Student: What is the target?

Tutor: It is a putative small secreted protein from Hymenobacter, and the sequence may cover just one domain.

Student: And the site? Here are the starting sequences.

Target: MKKALYPMLAAALLLSACDEADIEKGTPSCVRQKIINLERDTPCDEGAYVKEYSFQGKTVYVFDAGNCIADGSAEVTDADCNTLGYLGGFGGSIQINGENFSNAKYKRTVWEQ

Binder, a 63-residue minibinder: SKEEEMEMLREMIEFLQREIERQKAAKRAGPGAPERARMAARWELRAHQRALRRAKRLLRDLQ

This is the structural model for those sequences.
């Protein structure tokens, strides 16, 4: 009985999964659109994420496309999607807006692959 | 019941995790496939990943 519900539940989830990415409530609409683009465009099959931090008194978002790319960088934006800088890359960047991003306080993961 | 729904979600999560791993393994074994076939496989993998995220969220919300 319960195993017969398996295929129907799987079909329903797969059909609804053709919708937008499952993104945490309260994520700004511009960030939501960037997440949709990230999911579409990442070459990686795992490891991508978008995380929300508090940094320099404001909410910021880190967009990581996954770890399948050597020397990949993560974009950091404010809540209006203005780019503040990039973390990582070949040079191993650690500063955003003149301050070490290690000072940022993690708030939540708003999306992950 | 709520407990039955939670168990069904746990089973679905396990199924989706296995399917995703099988898809990743198949992709590694056949890198010479035509581009159309590779794009279709990528779309299927992403659909399963989205379904997995939703199943995990539904389970979390029931707890």
């Amino acid at each position: 009985m319960k195993k017969a519900l398996y295929p129907m539940l799987a079909a329903a989830l797969l059909l609804s999964a053709c919708d937008e990415a499952d993104i945490e409530k309260g994520t700004p609409s511009c960030v939501r659109q960037k997440i949709i683009n990230l999911e579409r465009d990442t070459p990686c099959d795992e490891g991508a994420y978008v995380k929300e931090y508090s940094f320099q008194g404001k909410t910021v978002y880190v967009f990581d496309a996954g770890n399948c790319i050597a020397d990949g960088s993560a974009e950091v934006t404010d809540a209006d999607c203005n780019t503040l800088g990039y973390l990582g890359g070949f040079g191993g960047s650690i500063q955003i807006n003149g301050e070490n991003f290690s000072n940022a306080k993690y708030k939540r993961t708003v999306w992950e692959q | 019941s709520k407990e039955e729904e939670m168990e069904m979600l746990r089973e679905m999560i396990e199924f989706l995790q296995r399917e995703i791993e099988r898809q990743k393994a198949a992709k590694r074994a056949g890198p010479g496939a035509p581009e159309r076939a590779r794009m279709a496989a990528r779309w299927e993998l992403r659909a399963h990943q989205r379904a997995l995220r939703r199943a995990k969220r539904l389970l979390r919300d029931l707890q």

Tutor: The site spans a hydrophobic helix near the target's N-terminus, acid-rich loops with an adjoining helical stretch, and the C-terminal strand. All structures and binding outcomes here are computational predictions, not measurements, and only experiments could confirm them.

Student: What does A51M do, in the binder's second helix?

Tutor: The starting design has no reliable placement on the target, so Ala51 has no known partners. The variant ranks about the same, and methionine brings no settled pose. The start remains our working design.

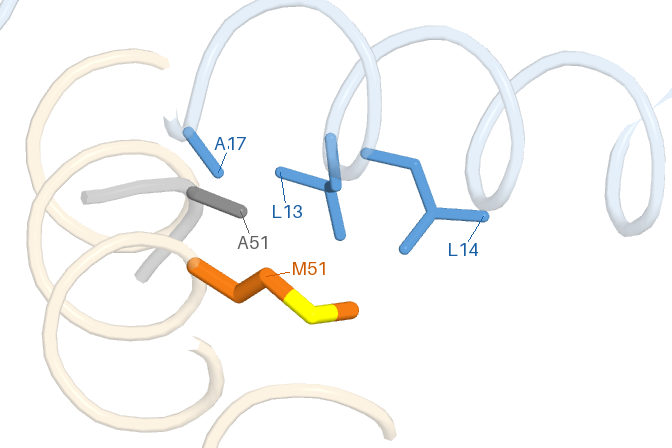
A51M near target Leu13, Leu14 and Ala17, with the old side chain gray, the new one orange and target residues blue. Dashes in these pictures mark polar contacts in a single prediction; the text goes by what most predictions agree on, which may be fewer bonds.

Student: What about K24H + Q49H + R50F, spanning both helices?

Tutor: Again, the old residues have no dependable contacts. This ranks worse and stays unplaced, so I cannot single out a cause.

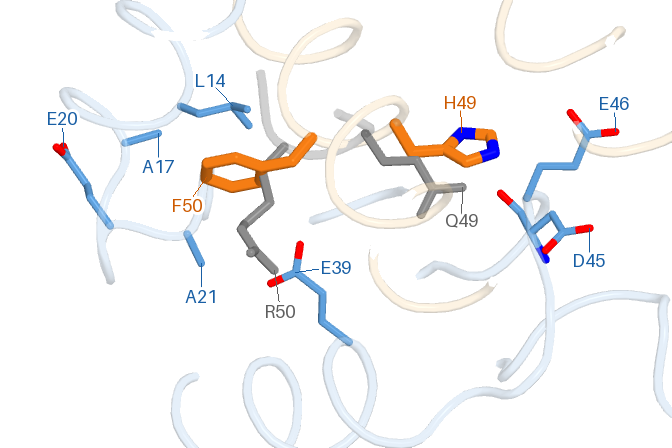
R50F and Q49H, with target residues including Glu20, Glu39, Asp45 and Glu46.

Student: And E11R + L45V + A47E?

Tutor: That reverses a charge in the first helix, and shortens a leucine and adds an acid in the second. It underperforms in silico, with no trustworthy contacts to explain why.

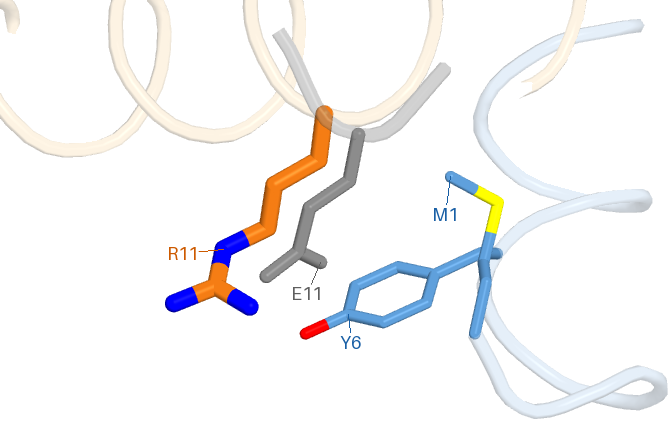
E11R, with target Met1 and Tyr6.

Student: E11F + R57N removes a charge from each helix. Does that matter?

Tutor: Neither old residue has an established partner. The pair is predicted to be tolerated, with the rank about level and the pose still unresolved, so it is not kept.

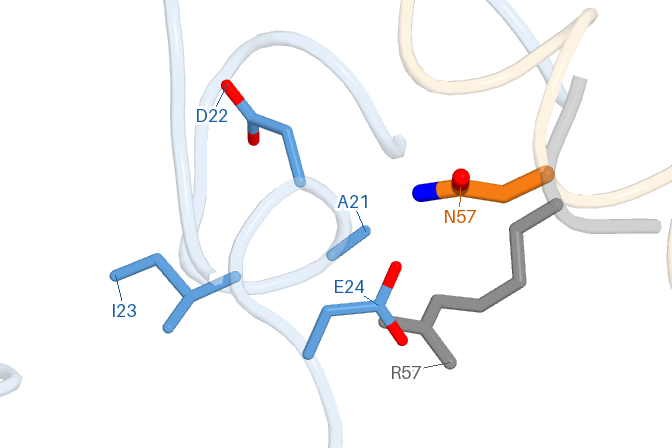
R57N, with target Ala21, Asp22, Ile23 and Glu24.

Student: How about E4K + A55D?

Tutor: These lie toward opposite ends of the binder, without known contacts. The variant ranks lower. Aspartate tends to destabilize helices, which might contribute, but the edits are not separated.

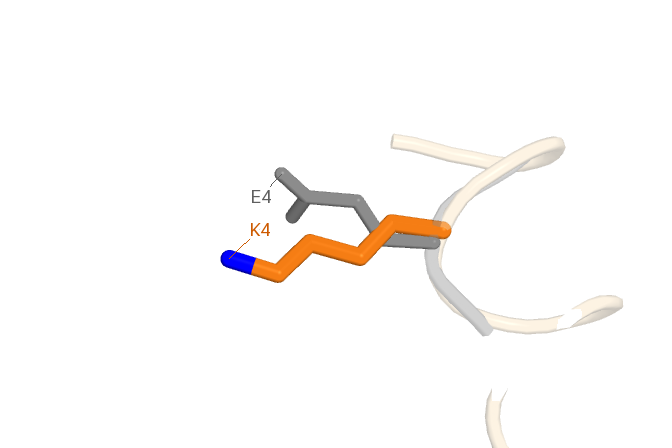
E4K, with the old binder overlaid on the new pose and no target residue near enough to draw.

Student: What happens with K27Q + H48Y + R50Y?

Tutor: Lys27 is in the first helix and the others in the second, all without defined partners. Predicted binding is weaker. No pose emerges, though losing positive charge could be costly against an acidic site.

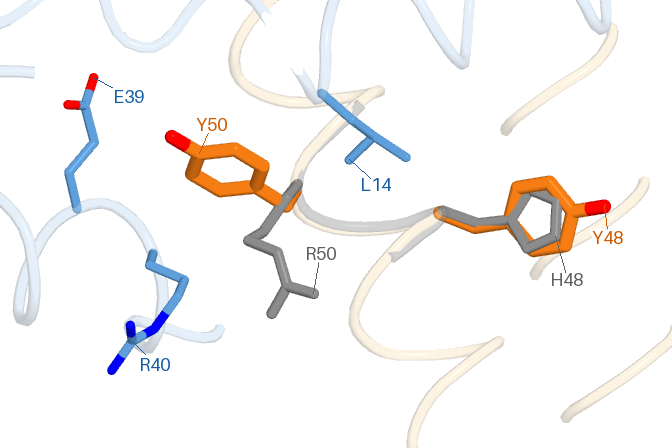
R50Y and H48Y near target Leu14, Glu39 and Arg40, with the old binder overlaid on the new pose.

Student: And E11M + H48A?

Tutor: Two polar residues without known contacts become nonpolar. The ranking is essentially unchanged and the placement still uncertain, so we stay with the start.

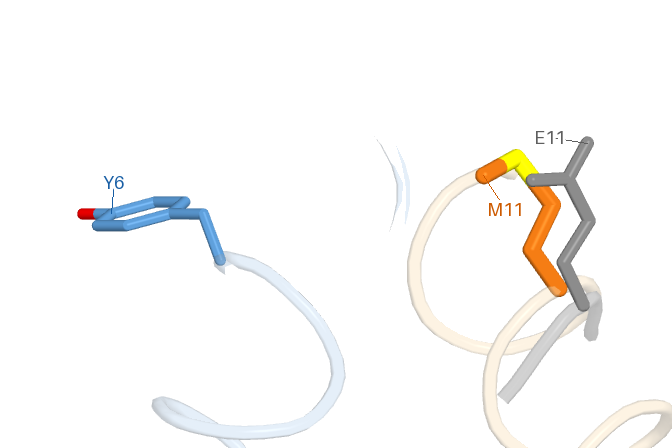
E11M, with target Tyr6.

Student: What does K27E do alone?

Tutor: It reverses the charge of a lysine with no assigned partner, and is predicted to be damaging. Repulsion from the target's acids is plausible, though no firm pose supports it.

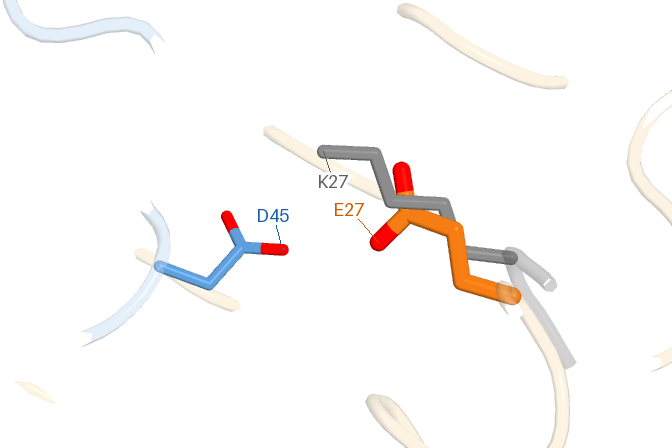
K27E, with target Asp45.

Student: What about R46A + R50F + R54F?

Tutor: These arginines line one face of the second helix, their contacts unknown. The variant ranks worse and remains unplaced. Lost positive charge is again a possible reason.

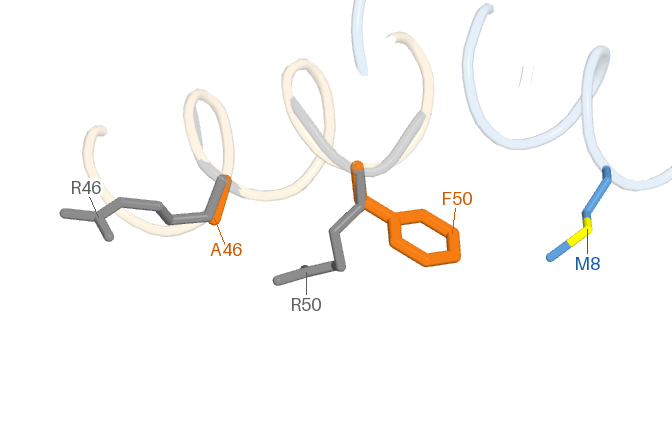
R46A and R50F near target Met8, with the old binder overlaid on the new pose.

Student: And E11K + R50G + R53K?

Tutor: None of the old residues has a reliable contact. This underperforms in silico, still without a settled pose. Its net charge is more positive, so overall charge cannot be the whole story.

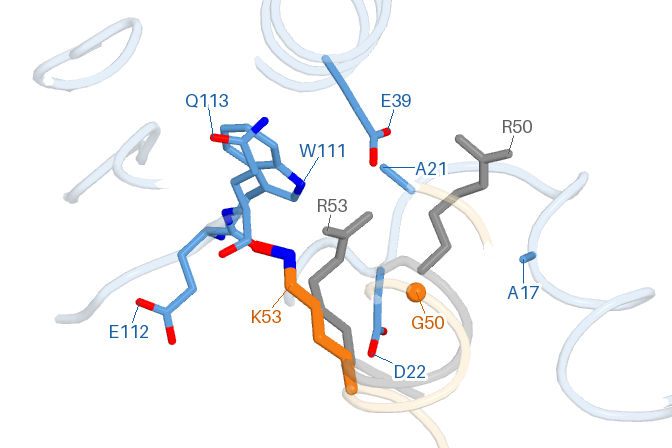
R53K and R50G, with target residues including Asp22, Glu39 and Trp111.

Student: What does R50S do by itself?

Tutor: It exchanges that long, charged side chain, partners still unknown, for a small polar one. Predicted binding is weaker. There is no dependable pose, but every variant replacing Arg50 has fallen behind, suggesting that arginine itself matters here.

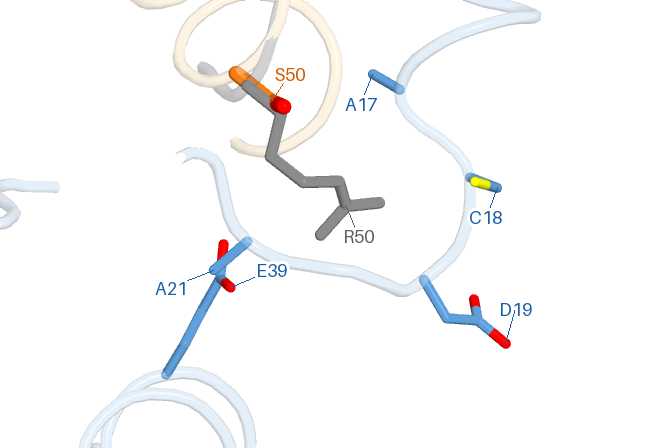
R50S, with target Ala17, Cys18, Asp19, Ala21 and Glu39.

Student: How does K24I + E44M fare?

Tutor: Each helix trades a charged residue without known contacts for a hydrophobic one. It ranks better and becomes the working design, now with a defined pose. Binder Ile24 rests against target Asp45 and Glu46, while Met44 makes no lasting contact. Added packing or the removal of an acid could help, but I cannot divide the credit.

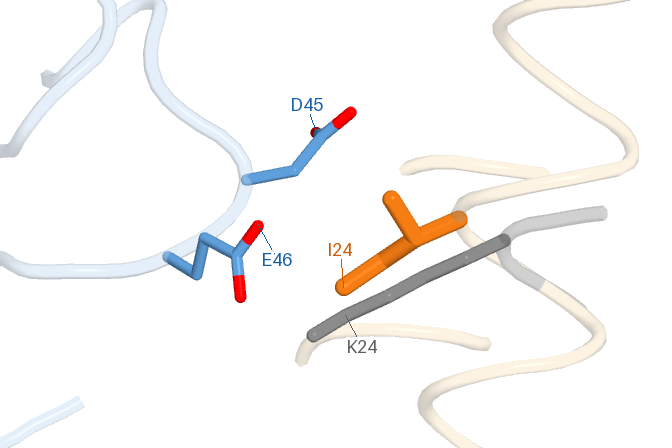
K24I, with target Asp45 and Glu46.

Student: What if I24K + H48T follows?

Tutor: Binder Ile24 has the packing just described, and His48 leans on target Leu14. The variant ranks lower. Lys24 forms a salt bridge with target Glu46, but binder Arg28 loses its own, and Thr48 only grazes Leu14. Binder Arg46 gains a bridge to target Asp45, while Gln49 and Arg54 lose contacts. The new charge pairs apparently fail to repay those losses.

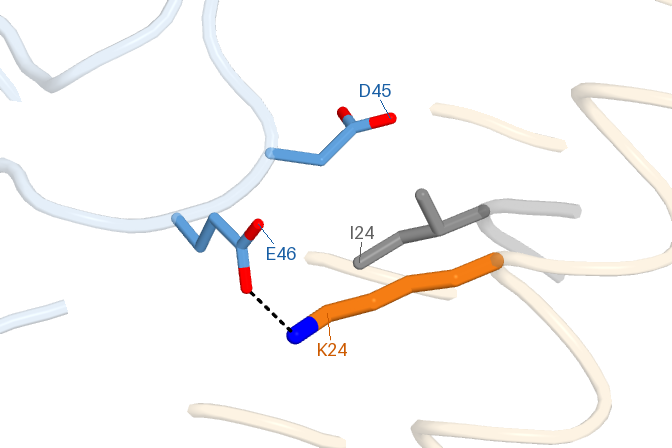
I24K, with target Asp45 and Glu46.

Student: And R54N?

Tutor: Binder Arg54 lies against target Leu13 and hydrogen-bonds to Ser16. The edit is predicted to be damaging. Asn54 hardly reaches Leu13 and loses the hydrogen bond, probably because it is too short.

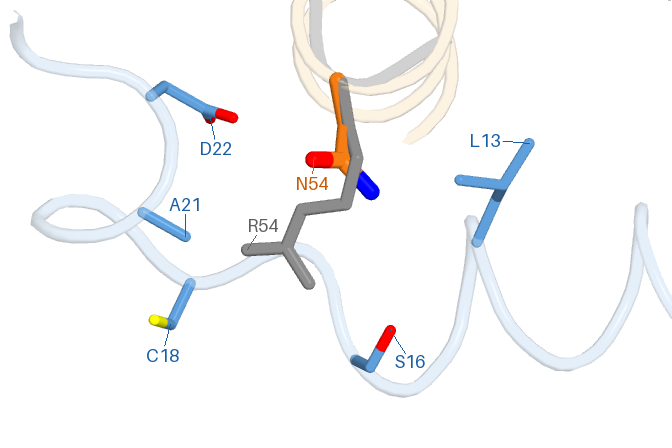
R54N, with target Leu13, Ser16, Cys18, Ala21 and Asp22.

Student: What about Q49H alone?

Tutor: Binder Gln49 hydrogen-bonds to the backbone of target Asp45 and packs against Gln113. Predicted binding is stronger, so the working design adopts it. Histidine keeps both interactions. Binder Arg50 gains packing and a backbone hydrogen bond at target Glu20, and Arg46 settles against Glu39, although Arg46 loses its bond to the target's Cys44 backbone and Arg28 its bridge to Glu46. The ring may seat the helix better. This edit appeared earlier in a losing combination, so a group's result need not apply to each member.

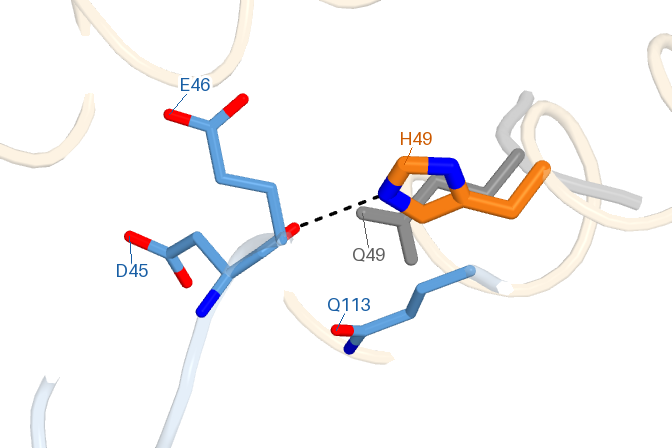
Q49H, with target Asp45, Glu46 and Gln113.

Student: What comes of K27R + W43A + R46L?

Tutor: Binder Lys27 packs and forms a salt bridge with target Asp45, Arg46 rests on Glu39, and Trp43 has no regular partner. The variant outperforms in silico, and all three edits carry forward. Arg27 and Leu46 keep their predecessors' contacts, and Ala43 stays clear. Binder Arg53 loses packing on target Glu112, and Arg54 a backbone hydrogen bond to Asp22, so the contacts do not explain the gain.

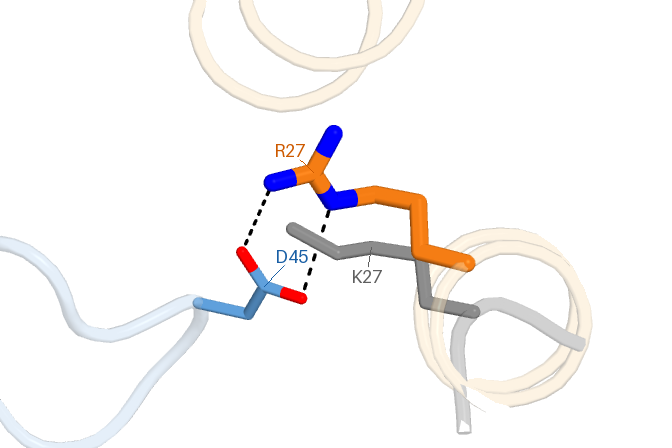
K27R, with target Asp45.

Student: And R27K + L46K + L58M?

Tutor: Binder Arg27 holds target Asp45, Leu46 lies against Glu39, and Leu58 has no consistent contact. Predicted binding is far weaker. Both lysines retain those partners, and Met58 just brushes target Leu13. However, binder Arg53 leaves target Asp22's backbone and Glu24 for Glu39 and Glu112's backbone, and Arg50 stops packing on Glu20. Despite new packing of binder Ala51 on Leu13, that rearrangement may be the cost.

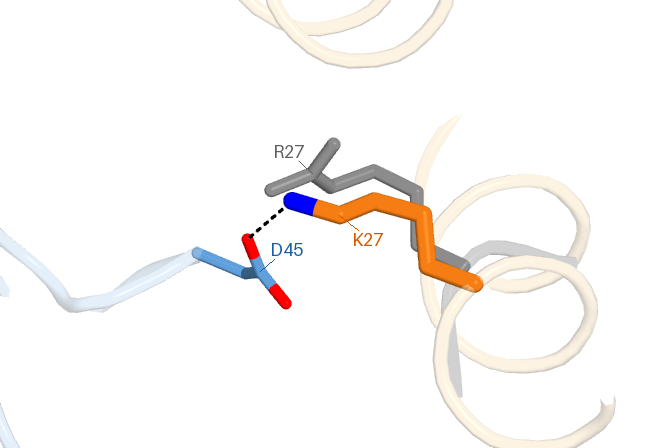
R27K, with target Asp45.

Student: How about H48T + A55L?

Tutor: In this working design, neither binder residue touches the target consistently. The pair ranks about the same and is not kept. Thr48 skims target Leu14 and Leu55 finds no partner, so both positions seem peripheral here.

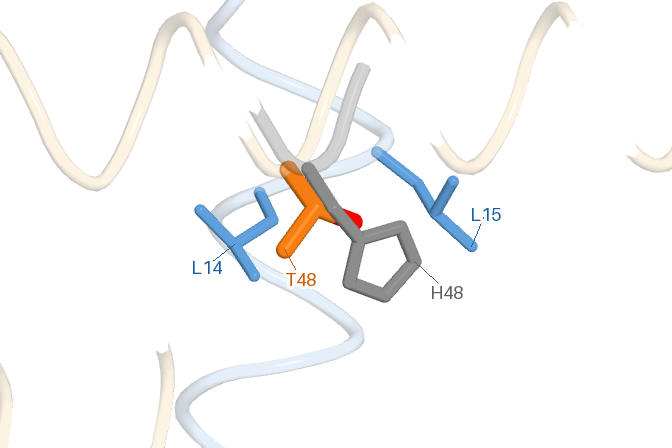
H48T, with target Leu14 and Leu15.

Student: What does L16E + L46K + R53A do?

Tutor: Binder Leu16 has no stable target contact, and Leu46 packs on Glu39. Arg53 hydrogen-bonds to the backbones of target Asp22 and Val110, packs against Asp22 and Trp111, and forms a salt bridge with Glu24. The variant ranks far worse, and the pose moves. Lys46 now lies on target Asp45, Ala53 scarcely meets Ala70, and Glu16 has no partner. Binder Arg27 loses its packing on Asp45, and Arg42 its bond to Thr42's backbone. Losing Arg53's network is a likely cause, but L46K occurs in both steep declines, and Glu16 could disturb the binder's fold.

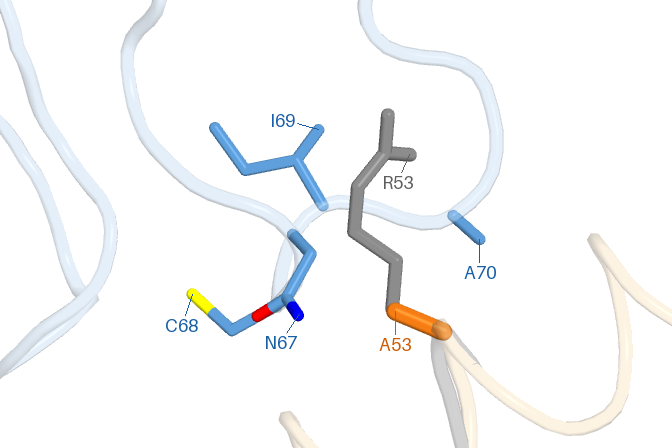
R53A near target Asn67, Cys68, Ile69 and Ala70, with the old binder overlaid on the new pose.

Student: Which design is best overall?

Tutor: The one carrying K24I + K27R + W43A + E44M + R46L + Q49H. It ranks far better than the start, and its predicted interface is confident.

Final sequence: SKEEEMEMLREMIEFLQREIERQIAARRAGPGAPERARMAARAMLLAHHRALRRAKRLLRDLQ

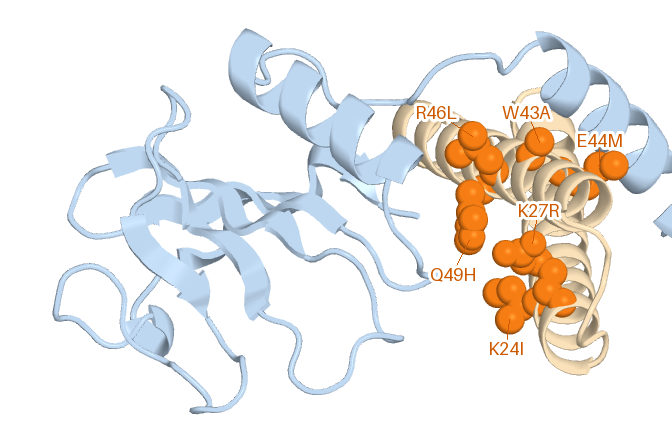
The final complex, with the target pale blue, the binder pale orange and side chains that differ from the start as orange spheres.

Student: So what does this target want from a binder?

Tutor: The predictions favor long, positive side chains placed against its acids. Binder Arg27 and Arg28 pair with target Asp45 and Glu46, Arg50 with Glu39, Arg57 with Asp22, and Arg53 and Arg60 with Glu24. Binder Arg42, Arg50 and Arg53 also hydrogen-bond to the target's backbone, as does histidine at 49, which is preferred over glutamine.

They also favor nonpolar packing, even beside acids: binder Ile24 on target Asp45 and Glu46, Leu45 on Asp45, and Leu46 on Glu39. Binder Met8, Met12 and Ala51 cover target Tyr6, Ala10 and Leu14. Many of these roles rest on modelled contacts or grouped edits alone.

Single edits, made in earlier designs, argue against an acid at binder position 27 and against shortening Arg50 or Arg54. Grouped edits suggest also avoiding lysine at 46 and the loss of Arg53. Above all, the predictions favor preserving the existing network, since a new salt bridge can come at the expense of others.